Tuning a nanobody against an archaeal DUF835 protein, one step at a time

The target is a DUF835 domain-containing protein from Archaea, a family named for a domain of unknown function. The binder is a nanobody, a single antibody domain whose three variable loops (CDR1, CDR2 and CDR3) sit on a framework. Every structure here, and every effect on binding, comes from a structure prediction model's view of the interface; nothing has been measured.

Target sequence: MMQVILRQGNLYMLQGRDPSKLFNLCNNTKNQGGKILCITRIHPNQLKEEYGIPQDQTIWISQTVGSRNINPQNMGILTETVVRFLSTNVKSIVFLEGLEYLMAQNDFTKILKFINHVYEAVAINKSIMVFSMDPRAFSAREIAFLEKCAVAIDENDEVIIRMSD
Starting nanobody: EVQLQASGGGFVQPGGSLRLSCAASGATSNFVLMGWFRQAPGKEREFVSAIFPFLDNSHYYADSVKGRFTISRDNSKNTVYLQMNSLRAEDTATYYCAWRSKDNSDGGYDYWGQGTQVTVSS

A model of the two together, with the target as the first chain:
């Protein structure tokens, strides 16, 4: 187990088999006064009940129509939502669960465009984004492409988020 | 050289059932994702279902088919199935299987079958 410090301006991928680490990190950040957005396949009611994450800070990846829902086949709206949140909320943190689900439905080129846009957005806005992923769902080449933009962290590492000022 | 053959399509009345198969031939490879897509005339290809063999056969469905369709694979690892129950007219389409290899150099699905026609009408 290693201690890993996440810093502003960077995109991270949390590698592991269980996304609960991401949600626990999200809740801990919220409890320390951080502005967060959590984007996930898990229904907002369940996320609030199991992890304490407020529904008004959650976006549900679902084909169900709703003001805080994003269709998994619409990577453009997902990108716009994340970039707008980062640009309007200084020193904010975005958490994404369900990259595998998005990749099953979208061309990998669209996934890479999304990753490149958020990589630029976190750098410009001095923010942090963390997405969870299970490396068993990806080819070695796909992981190599993601690593060009995102720093890998292991689910067993102790993660500390550091925001200056 | 891996080639995918989708089969099992046909004509069926609403409420009926069909089972699609996608069999791989050629050199054996490790595949990280196996999926089904469909395309009706004049529409874009849409996701139907996918299975991740290395995530303990974790699987996903499009909302439009959830509860009616079941994806599975043979323990021999060269065949994926789509069991389609309670079929509706809107399920009419050409169904394609697609597989993503572990050695994929470009990302995404790198093998596609020719497709099999499913027609649901009374």
């Amino acid at each position: 187990m290693m201690q890993v410090i996440l810093r502003q301006g960077n995109l991270y991928m949390l590698q592991g088999r269980d996304p609960s680490k991401l949600f626990n990190l999200c809740n801990n950040t919220k409890n320390q006064g951080g502005k967060i957005l959590c984007i996930t396949r898990i229904h907002p009611n369940q996320l609030k009940e199991e992890y304490g994450i407020p529904q008004d800070q959650t976006i549900w990846i679902s084909q169900t129509v709703g003001s805080r829902n994003i269709n998994p086949q619409n990577m453009g709206i997902l990108t716009e939502t994340v970039v707008r949140f980062l640009s309007t909320n200084v020193k904010s943190i975005v958490f994404l669960e369900g990259l595998e689900y998005l990749m099953a439905q979208n061309d990998f080129t669209k996934i890479l465009k999304f990753i490149n846009h958020v990589y630029e957005a976190v750098a410009i806005n001095k923010s942090i984004m963390v997405f969870s992923m299970d490396p068993r769902a990806f080819s070695a080449r796909e992981i190599a492409f993601l690593e060009k933009c995102a720093v890998a962290i292991d689910e067993n590492d102790e993660v500390i988020i550091r925001m200056s000022d | 050289e891996v080639q995918l053959q989708a089969s099992g399509g046909g004509f069926v009345q609403p409420g009926g059932s069909l089972r699609l198969s996608c069999a791989a031939s050629g050199a054996t490879s490790n595949f990280v994702l196996m999926g089904w897509f469909r395309q009706a005339p004049g529409k874009e290809r849409e996701f139907v279902s996918a299975i991740f063999p290395f995530l303990d056969n974790s699987h996903y469905y499009a909302d439009s088919v959830k509860g009616r369709f079941t994806i599975s694979r043979d323990n021999s690892k060269n065949t994926v199935y789509l069991q389609m129950n309670s079929l509706r007219a809107e399920d009419t389409a050409t169904y394609y299987c697609a597989w993503r290899s572990k050695d994929n150099s470009d990302g995404g699905y790198d093998y596609w079958g020719q497709g099999t026609q499913v027609t649901v009408s009374s």

Residues are numbered sequentially along each chain. In the starting model, the nanobody sits across a mostly helical surface. Leu33 (CDR1) and Phe47 (framework) press on the target's Ala104, while Phe52 and Leu55 (CDR2) cover the target's Ala137 and its surroundings. Around this greasy center lie polar contacts: Arg100 (CDR3) forms a salt bridge with the target's Glu142, and the side chain of Tyr109 (CDR3) hydrogen-bonds to the backbone of the target's Ala104. Each step below is compared with the parent sequence, meaning the best design so far.

1. What happens if a rigid residue in CDR2 becomes a branched, greasy one, Pro53→Val?
Result: Pro53→Val ranks lower, and the parent sequence stays. Pro53 has no lasting contact with the target, and the model finds no reliable placement for the variant, so contacts don't explain the drop. Proline is unusually rigid, so losing it may unsettle the loop.

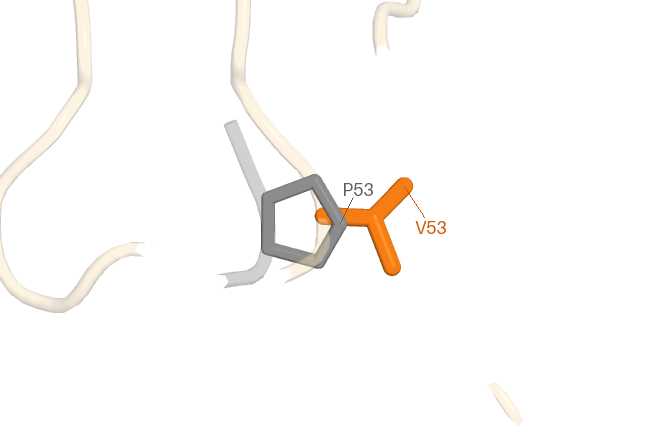
Pro53→Val in close-up, with the old side chain in gray and the new one in orange; target residues would be blue, but none is close enough to be drawn. The close-ups each come from a single predicted structure, whose polar contacts are dashed; the text counts only contacts that most of the models share.

2. Can CDR1 carry a negative charge at the center of the interface, with Leu33→Glu?
Result: Leu33→Glu is expected to reduce affinity, so it is not kept. Leu33 rests against the target's Ala104, a small nonpolar side chain. With glutamate the predicted pose is no longer dependable. A likely reason is that a charged group gains little beside alanine and pays to leave water.

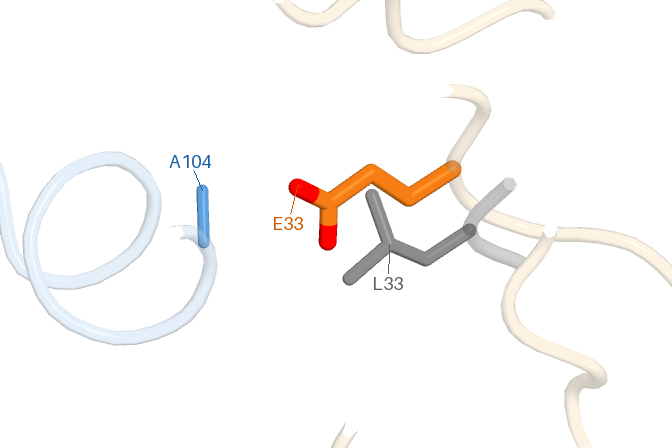
Leu33→Glu beside the target's Ala104.

3. Would a polar ring serve in CDR2, with Leu55→His?
Result: the Leu55→His variant ranks below the parent sequence, which is unchanged. Leu55 packs against the target's Asp134, Arg136 and Ala137; histidine leaves the model without a trustworthy pose. Histidine is more polar than leucine, which may weaken the greasy part of this contact.

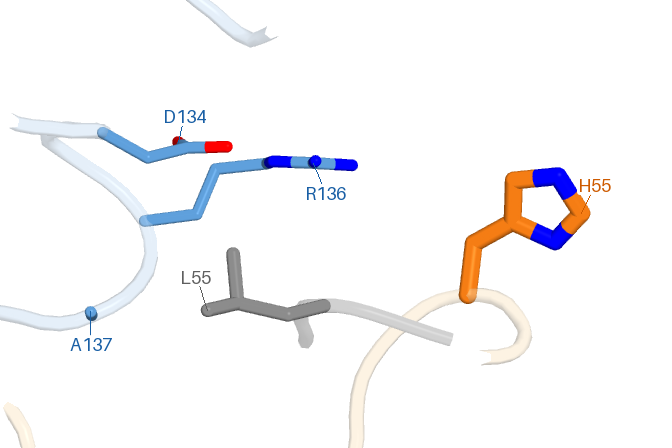
Leu55→His laid onto the earlier design's pose, near the target's Asp134, Arg136 and Ala137.

4. Does the hydroxyl group at the end of CDR3 matter? Tyr109→Phe removes it and keeps the ring.
Result: Tyr109→Phe ranks lower and is dropped. Phenylalanine cannot make the side-chain hydrogen bond that Tyr109 gives to the backbone of the target's Ala104. Whether that accounts for the drop is unclear, because the variant has no well-defined pose to compare.

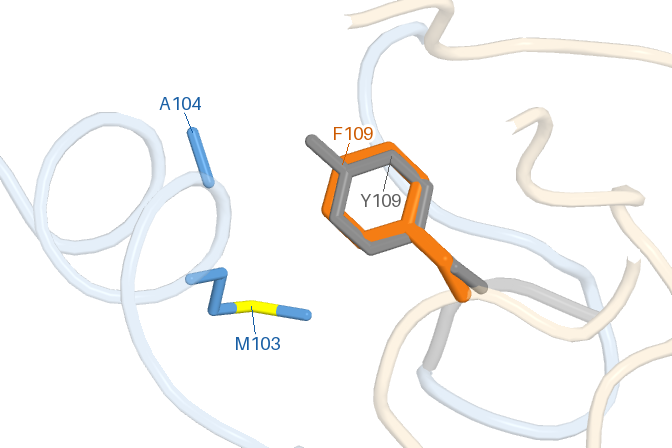
Tyr109→Phe laid onto the earlier design's pose, near the target's Met103 and Ala104.

5. What if a CDR3 side chain is removed altogether, with Asn104→Gly?
Result: a reduction in affinity is predicted, and Asn104 stays. It only grazes the target's Ser139 and Arg141, so the lost contact looks too small to explain the result, and the new pose is uncertain. Glycine's extra flexibility may make the loop harder to hold in shape.

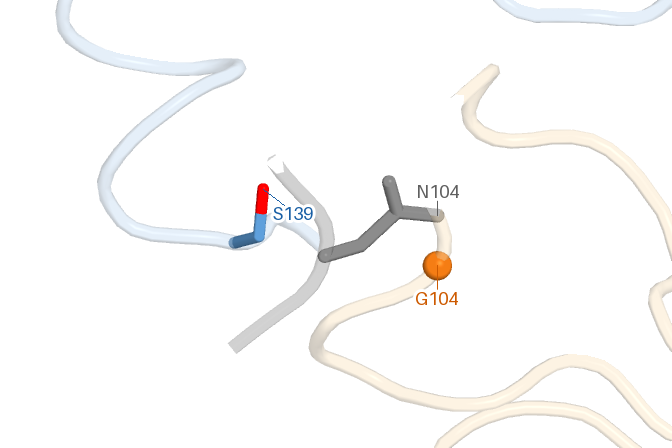
Asn104→Gly near the target's Ser139.

6. Two mutations arrive together: Phe54→Leu in CDR2 + Gly107→Met in CDR3. How does the pair fare?
Result: Phe54→Leu + Gly107→Met ranks higher, and both mutations enter the parent sequence. Phe54 had packed on the target's Arg136 and bonded to it through its backbone; Leu54 makes only slight contact there. Gly107 had brushed the target's Phe108 and Glu142, whereas Met107 packs on the target's Phe108, Arg141 and Phe145 and pairs backbone to backbone with Phe108. There are losses too, including Arg100's hydrogen bond to the backbone of the target's Met103. A greasy side chain meeting two phenylalanines is a plausible source of the gain, but the pair was not separated, so neither mutation can claim it.

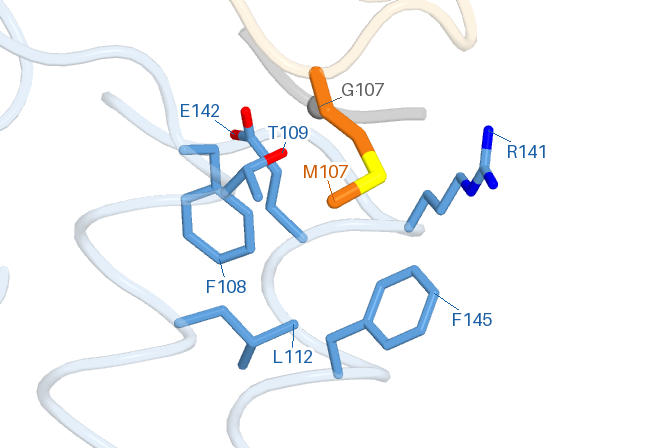
Gly107→Met among the target's Phe108, Thr109, Leu112, Arg141, Glu142 and Phe145.

7. Does the side chain at CDR3 position 105 do any work? Ser105→Gly takes it away.
Result: Ser105→Gly ranks about level with the parent sequence, which is retained. The contact here is a hydrogen bond from the binder's backbone to the target's Arg141, and it survives in glycine. The serine side chain therefore probably contributes little.

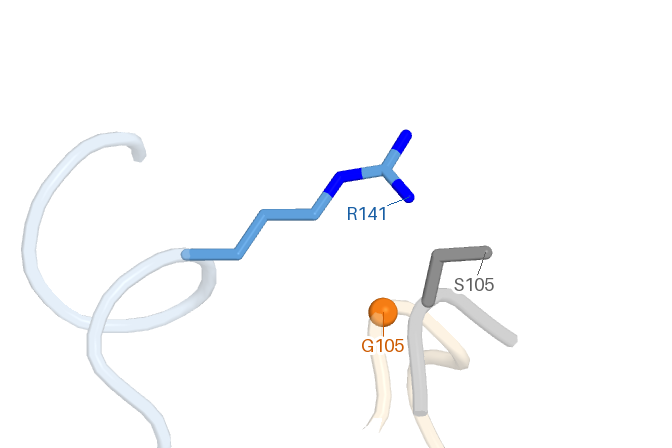
Ser105→Gly near the target's Arg141.

8. Can one aromatic ring be given up in CDR2 while another is added in CDR3, with Phe52→Leu + Ser105→Tyr?
Result: Phe52→Leu + Ser105→Tyr ranks far lower, and neither mutation is kept. Phe52 had packed on the target's Glu100, Met103, Ala104 and Ala137, and Ser105 had held its backbone bond to the target's Arg141. The variant has no settled pose in which to look for either. Leucine offers less surface than phenylalanine, which may hurt, but the bulky Tyr105 could be equally at fault.

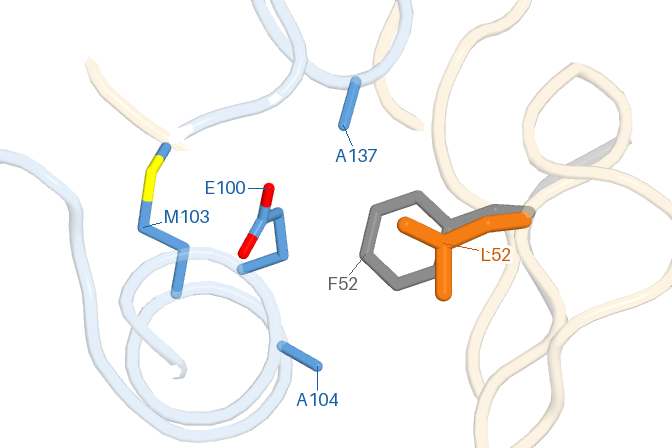
Phe52→Leu among the target's Glu100, Met103, Ala104 and Ala137.

9. Position 55 again, now with a longer, unbranched greasy side chain: what does Leu55→Met do?
Result: Leu55→Met is expected to enhance affinity and joins the parent sequence. Met55 keeps the packing on the target's Asp134, Arg136 and Ala137 and adds the target's Glu100. The likely benefit is reach: methionine is longer than leucine and just as free of charge.

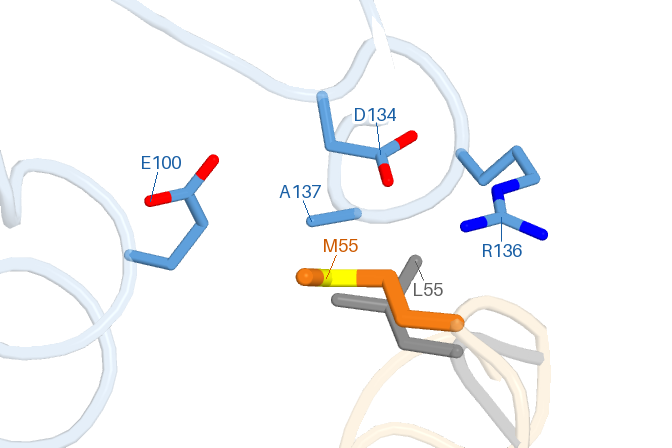
Leu55→Met near the target's Glu100, Asp134, Arg136 and Ala137.

10. What does a large aromatic residue with a hydroxyl group do in CDR1, with Val32→Tyr?
Result: Val32→Tyr ranks higher and is carried forward. In the parent sequence, Val32 has only light contact with the target's Arg136 and Ala137. Tyr32 packs on the target's Ala137, Phe138 and Ser139 and hydrogen-bonds to the target's Glu142. Arg100 also regains its bond to the backbone of the target's Met103, although Leu54 loses a backbone bond to the target's Arg136. Tyrosine's mix of ring and hydroxyl plausibly suits a site where greasy and charged residues lie side by side.

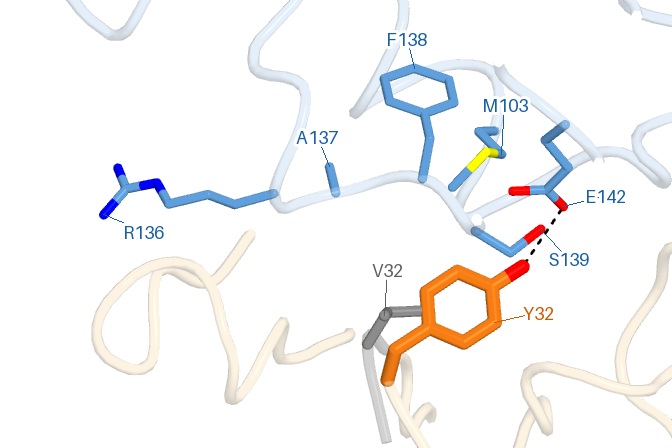
Val32→Tyr among the target's Met103, Arg136, Ala137, Phe138, Ser139 and Glu142.

11. If position 55 touches so much of the target, would the largest side chain of all do more? The mutation is Met55→Trp.
Result: Met55→Trp is predicted to reduce affinity greatly, so Met55 remains. The contacts don't show why: Trp55 still packs on the target's Glu100, Asp134, Arg136 and Ala137, and even adds a hydrogen bond to Asp134. Its rigid bulk may carry a cost that a contact list misses.

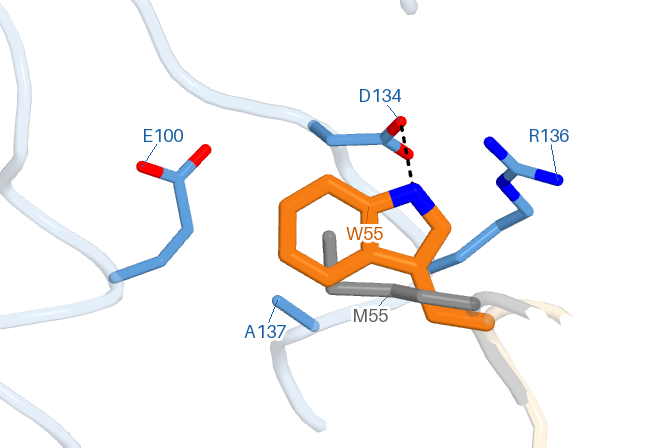
Met55→Trp near the target's Glu100, Asp134, Arg136 and Ala137.

12. How does a bigger ring in CDR2 combine with a positive charge in CDR3, in Phe52→Trp + Ser105→Arg?
Result: this pair ranks lower, and the parent sequence is unchanged. Trp52 keeps all of Phe52's packing and gains a side-chain hydrogen bond to the backbone of the target's Ala137. Arg105 has a backbone bond to the target's Arg141, where Ser105 had only a faint contact. Elsewhere, though, the salt bridge between the binder's Asp56 and the target's Arg136 disappears. Losing that charge pairing may explain part of the drop; which mutation is responsible remains open.

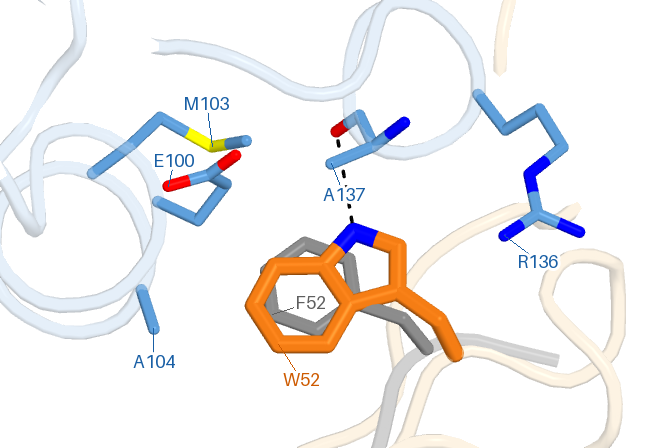
Phe52→Trp among the target's Glu100, Met103, Ala104, Arg136 and Ala137.

13. What if phenylalanine returns to CDR2 while proline enters CDR3, with Leu54→Phe + Tyr109→Pro?
Result: Leu54→Phe + Tyr109→Pro ranks far lower, and both are discarded. Phe54 recovers a backbone bond to the target's Arg136, but Pro109 has no lasting contact where Tyr109 had packed on and bonded to the target's Ala104. Met107 also loses its backbone pairing with the target's Phe108. The binder's Asp110 now lies close to the target's Asp107, and repulsion between these like charges may add to the penalty. The two mutations cannot be told apart.

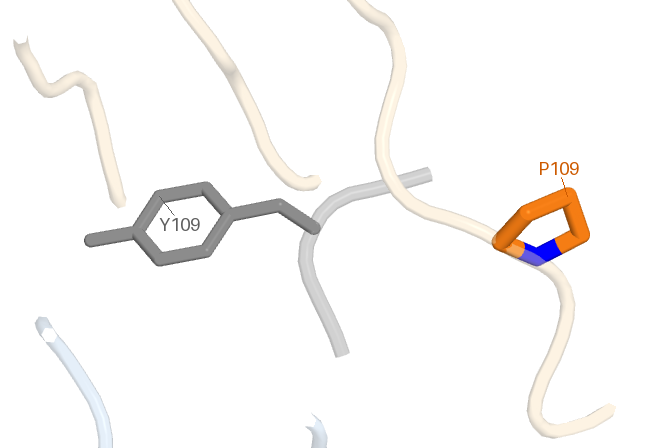
Tyr109→Pro, with the old binder laid onto the new pose; no target residue is close enough to be drawn.

14. Is a slightly smaller greasy residue enough in CDR1, with Leu33→Val?
Result: Leu33→Val makes almost no difference to the ranking, and Leu33 is kept. Leu33 packs on the target's Ala104, while Val33 only skims the target's Met103 and Ala137. Arg100 meanwhile gains packing on the target's Met103, which may offset the loss.

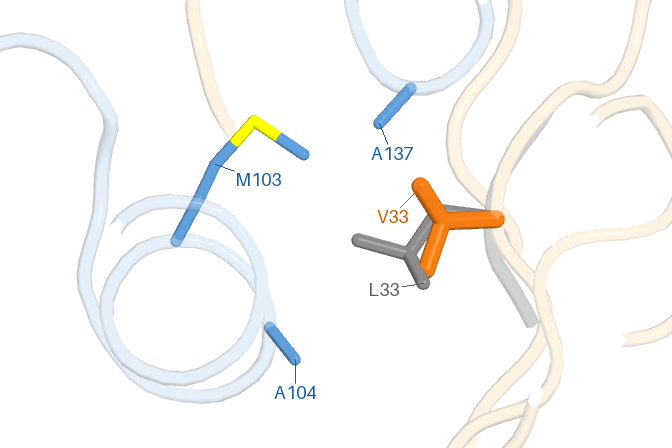
Leu33→Val near the target's Met103, Ala104 and Ala137.

15. How much does the parent sequence now depend on methionine at position 55? Met55→Leu restores the original residue.
Result: Met55→Leu ranks far lower, and Met55 stays. Leu55 still packs on the target's Asp134, Arg136 and Ala137 but no longer on Glu100. Phe52 also loses its packing on the target's Ala104, and Asp56 its salt bridge with the target's Arg136. The shorter side chain probably fills this part of the site less well.

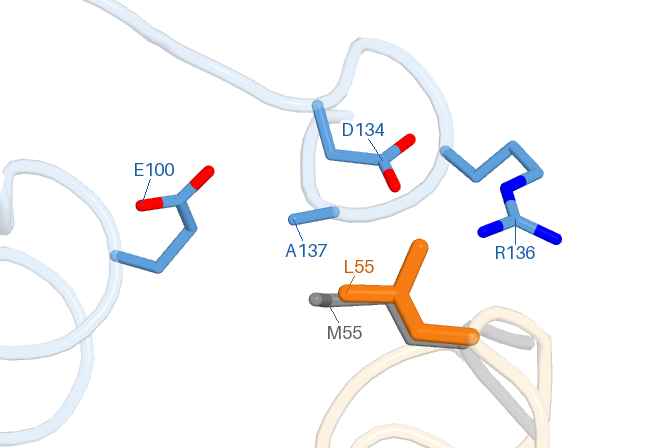
Met55→Leu near the target's Glu100, Asp134, Arg136 and Ala137.

16. Can position 109 do without an aromatic ring, with Tyr109→Val?
Result: Tyr109→Val is expected to enhance affinity, and it enters the parent sequence. This is surprising from the local contacts, since Val109 keeps neither the packing on the target's Ala104 nor the bond to its backbone. The gains lie in the framework: Phe37 packs on the target's Gln105, and Arg45 and Phe47 make backbone hydrogen bonds to the target's Gln73. A smaller residue may let the nanobody settle differently, though other contacts are lost, including Asp63's bond to the backbone of the target's Gln63.

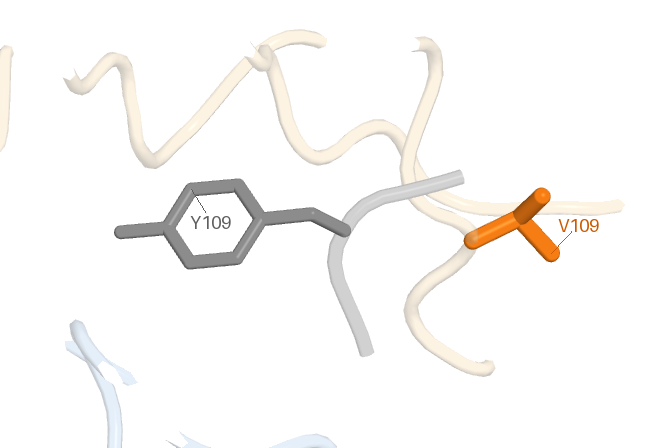
Tyr109→Val, with the old binder laid onto the new pose; no target residue is close enough to be drawn.

The overall best is the design from step 16, which carries Val32→Tyr, Phe54→Leu, Leu55→Met, Gly107→Met and Tyr109→Val. It ranks far above the starting nanobody, with a confidently predicted interface.

Final nanobody: EVQLQASGGGFVQPGGSLRLSCAASGATSNFYLMGWFRQAPGKEREFVSAIFPLMDNSHYYADSVKGRFTISRDNSKNTVYLQMNSLRAEDTATYYCAWRSKDNSDMGVDYWGQGTQVTVSS

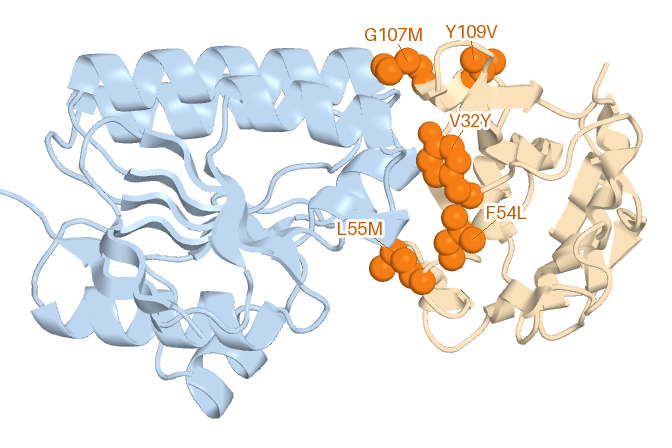
The whole final complex, with the target in pale blue, the binder in pale orange and the side chains that differ from the start as orange spheres.

What does this target want from a binder? The predictions favor a greasy center with well-placed polar contacts around it. Position 55 is the most clearly tested: it wants a long, flexible, uncharged side chain, and methionine outranks leucine, histidine and tryptophan. Position 33 wants a modest greasy residue, leucine or valine, and not a negative charge. Position 32 favors tyrosine, which can pack on the target's Ala137 and Phe138 and also bond to its Glu142.

Phenylalanine looks best kept at position 52, although its replacements were only tried alongside changes at 105. At 105 the backbone seems to matter most: serine and glycine are equivalent, while larger residues appeared only in pairs that ranked lower. Met107 fits well against the target's Phe108 and Phe145, but its benefit was never separated from that of Leu54. At 109, valine outranks tyrosine, which outranked phenylalanine in the starting design, so a lost contact there need not mean a weaker design.

Asp56, facing the target's Arg136, and Arg100, reaching the backbone of the target's Met103 and Asn106, look worth preserving. So do Pro53 and Asn104, despite touching little. The predictions advise against charge in the greasy center, oversized rings at position 55, and judging a mutation by its own contacts alone.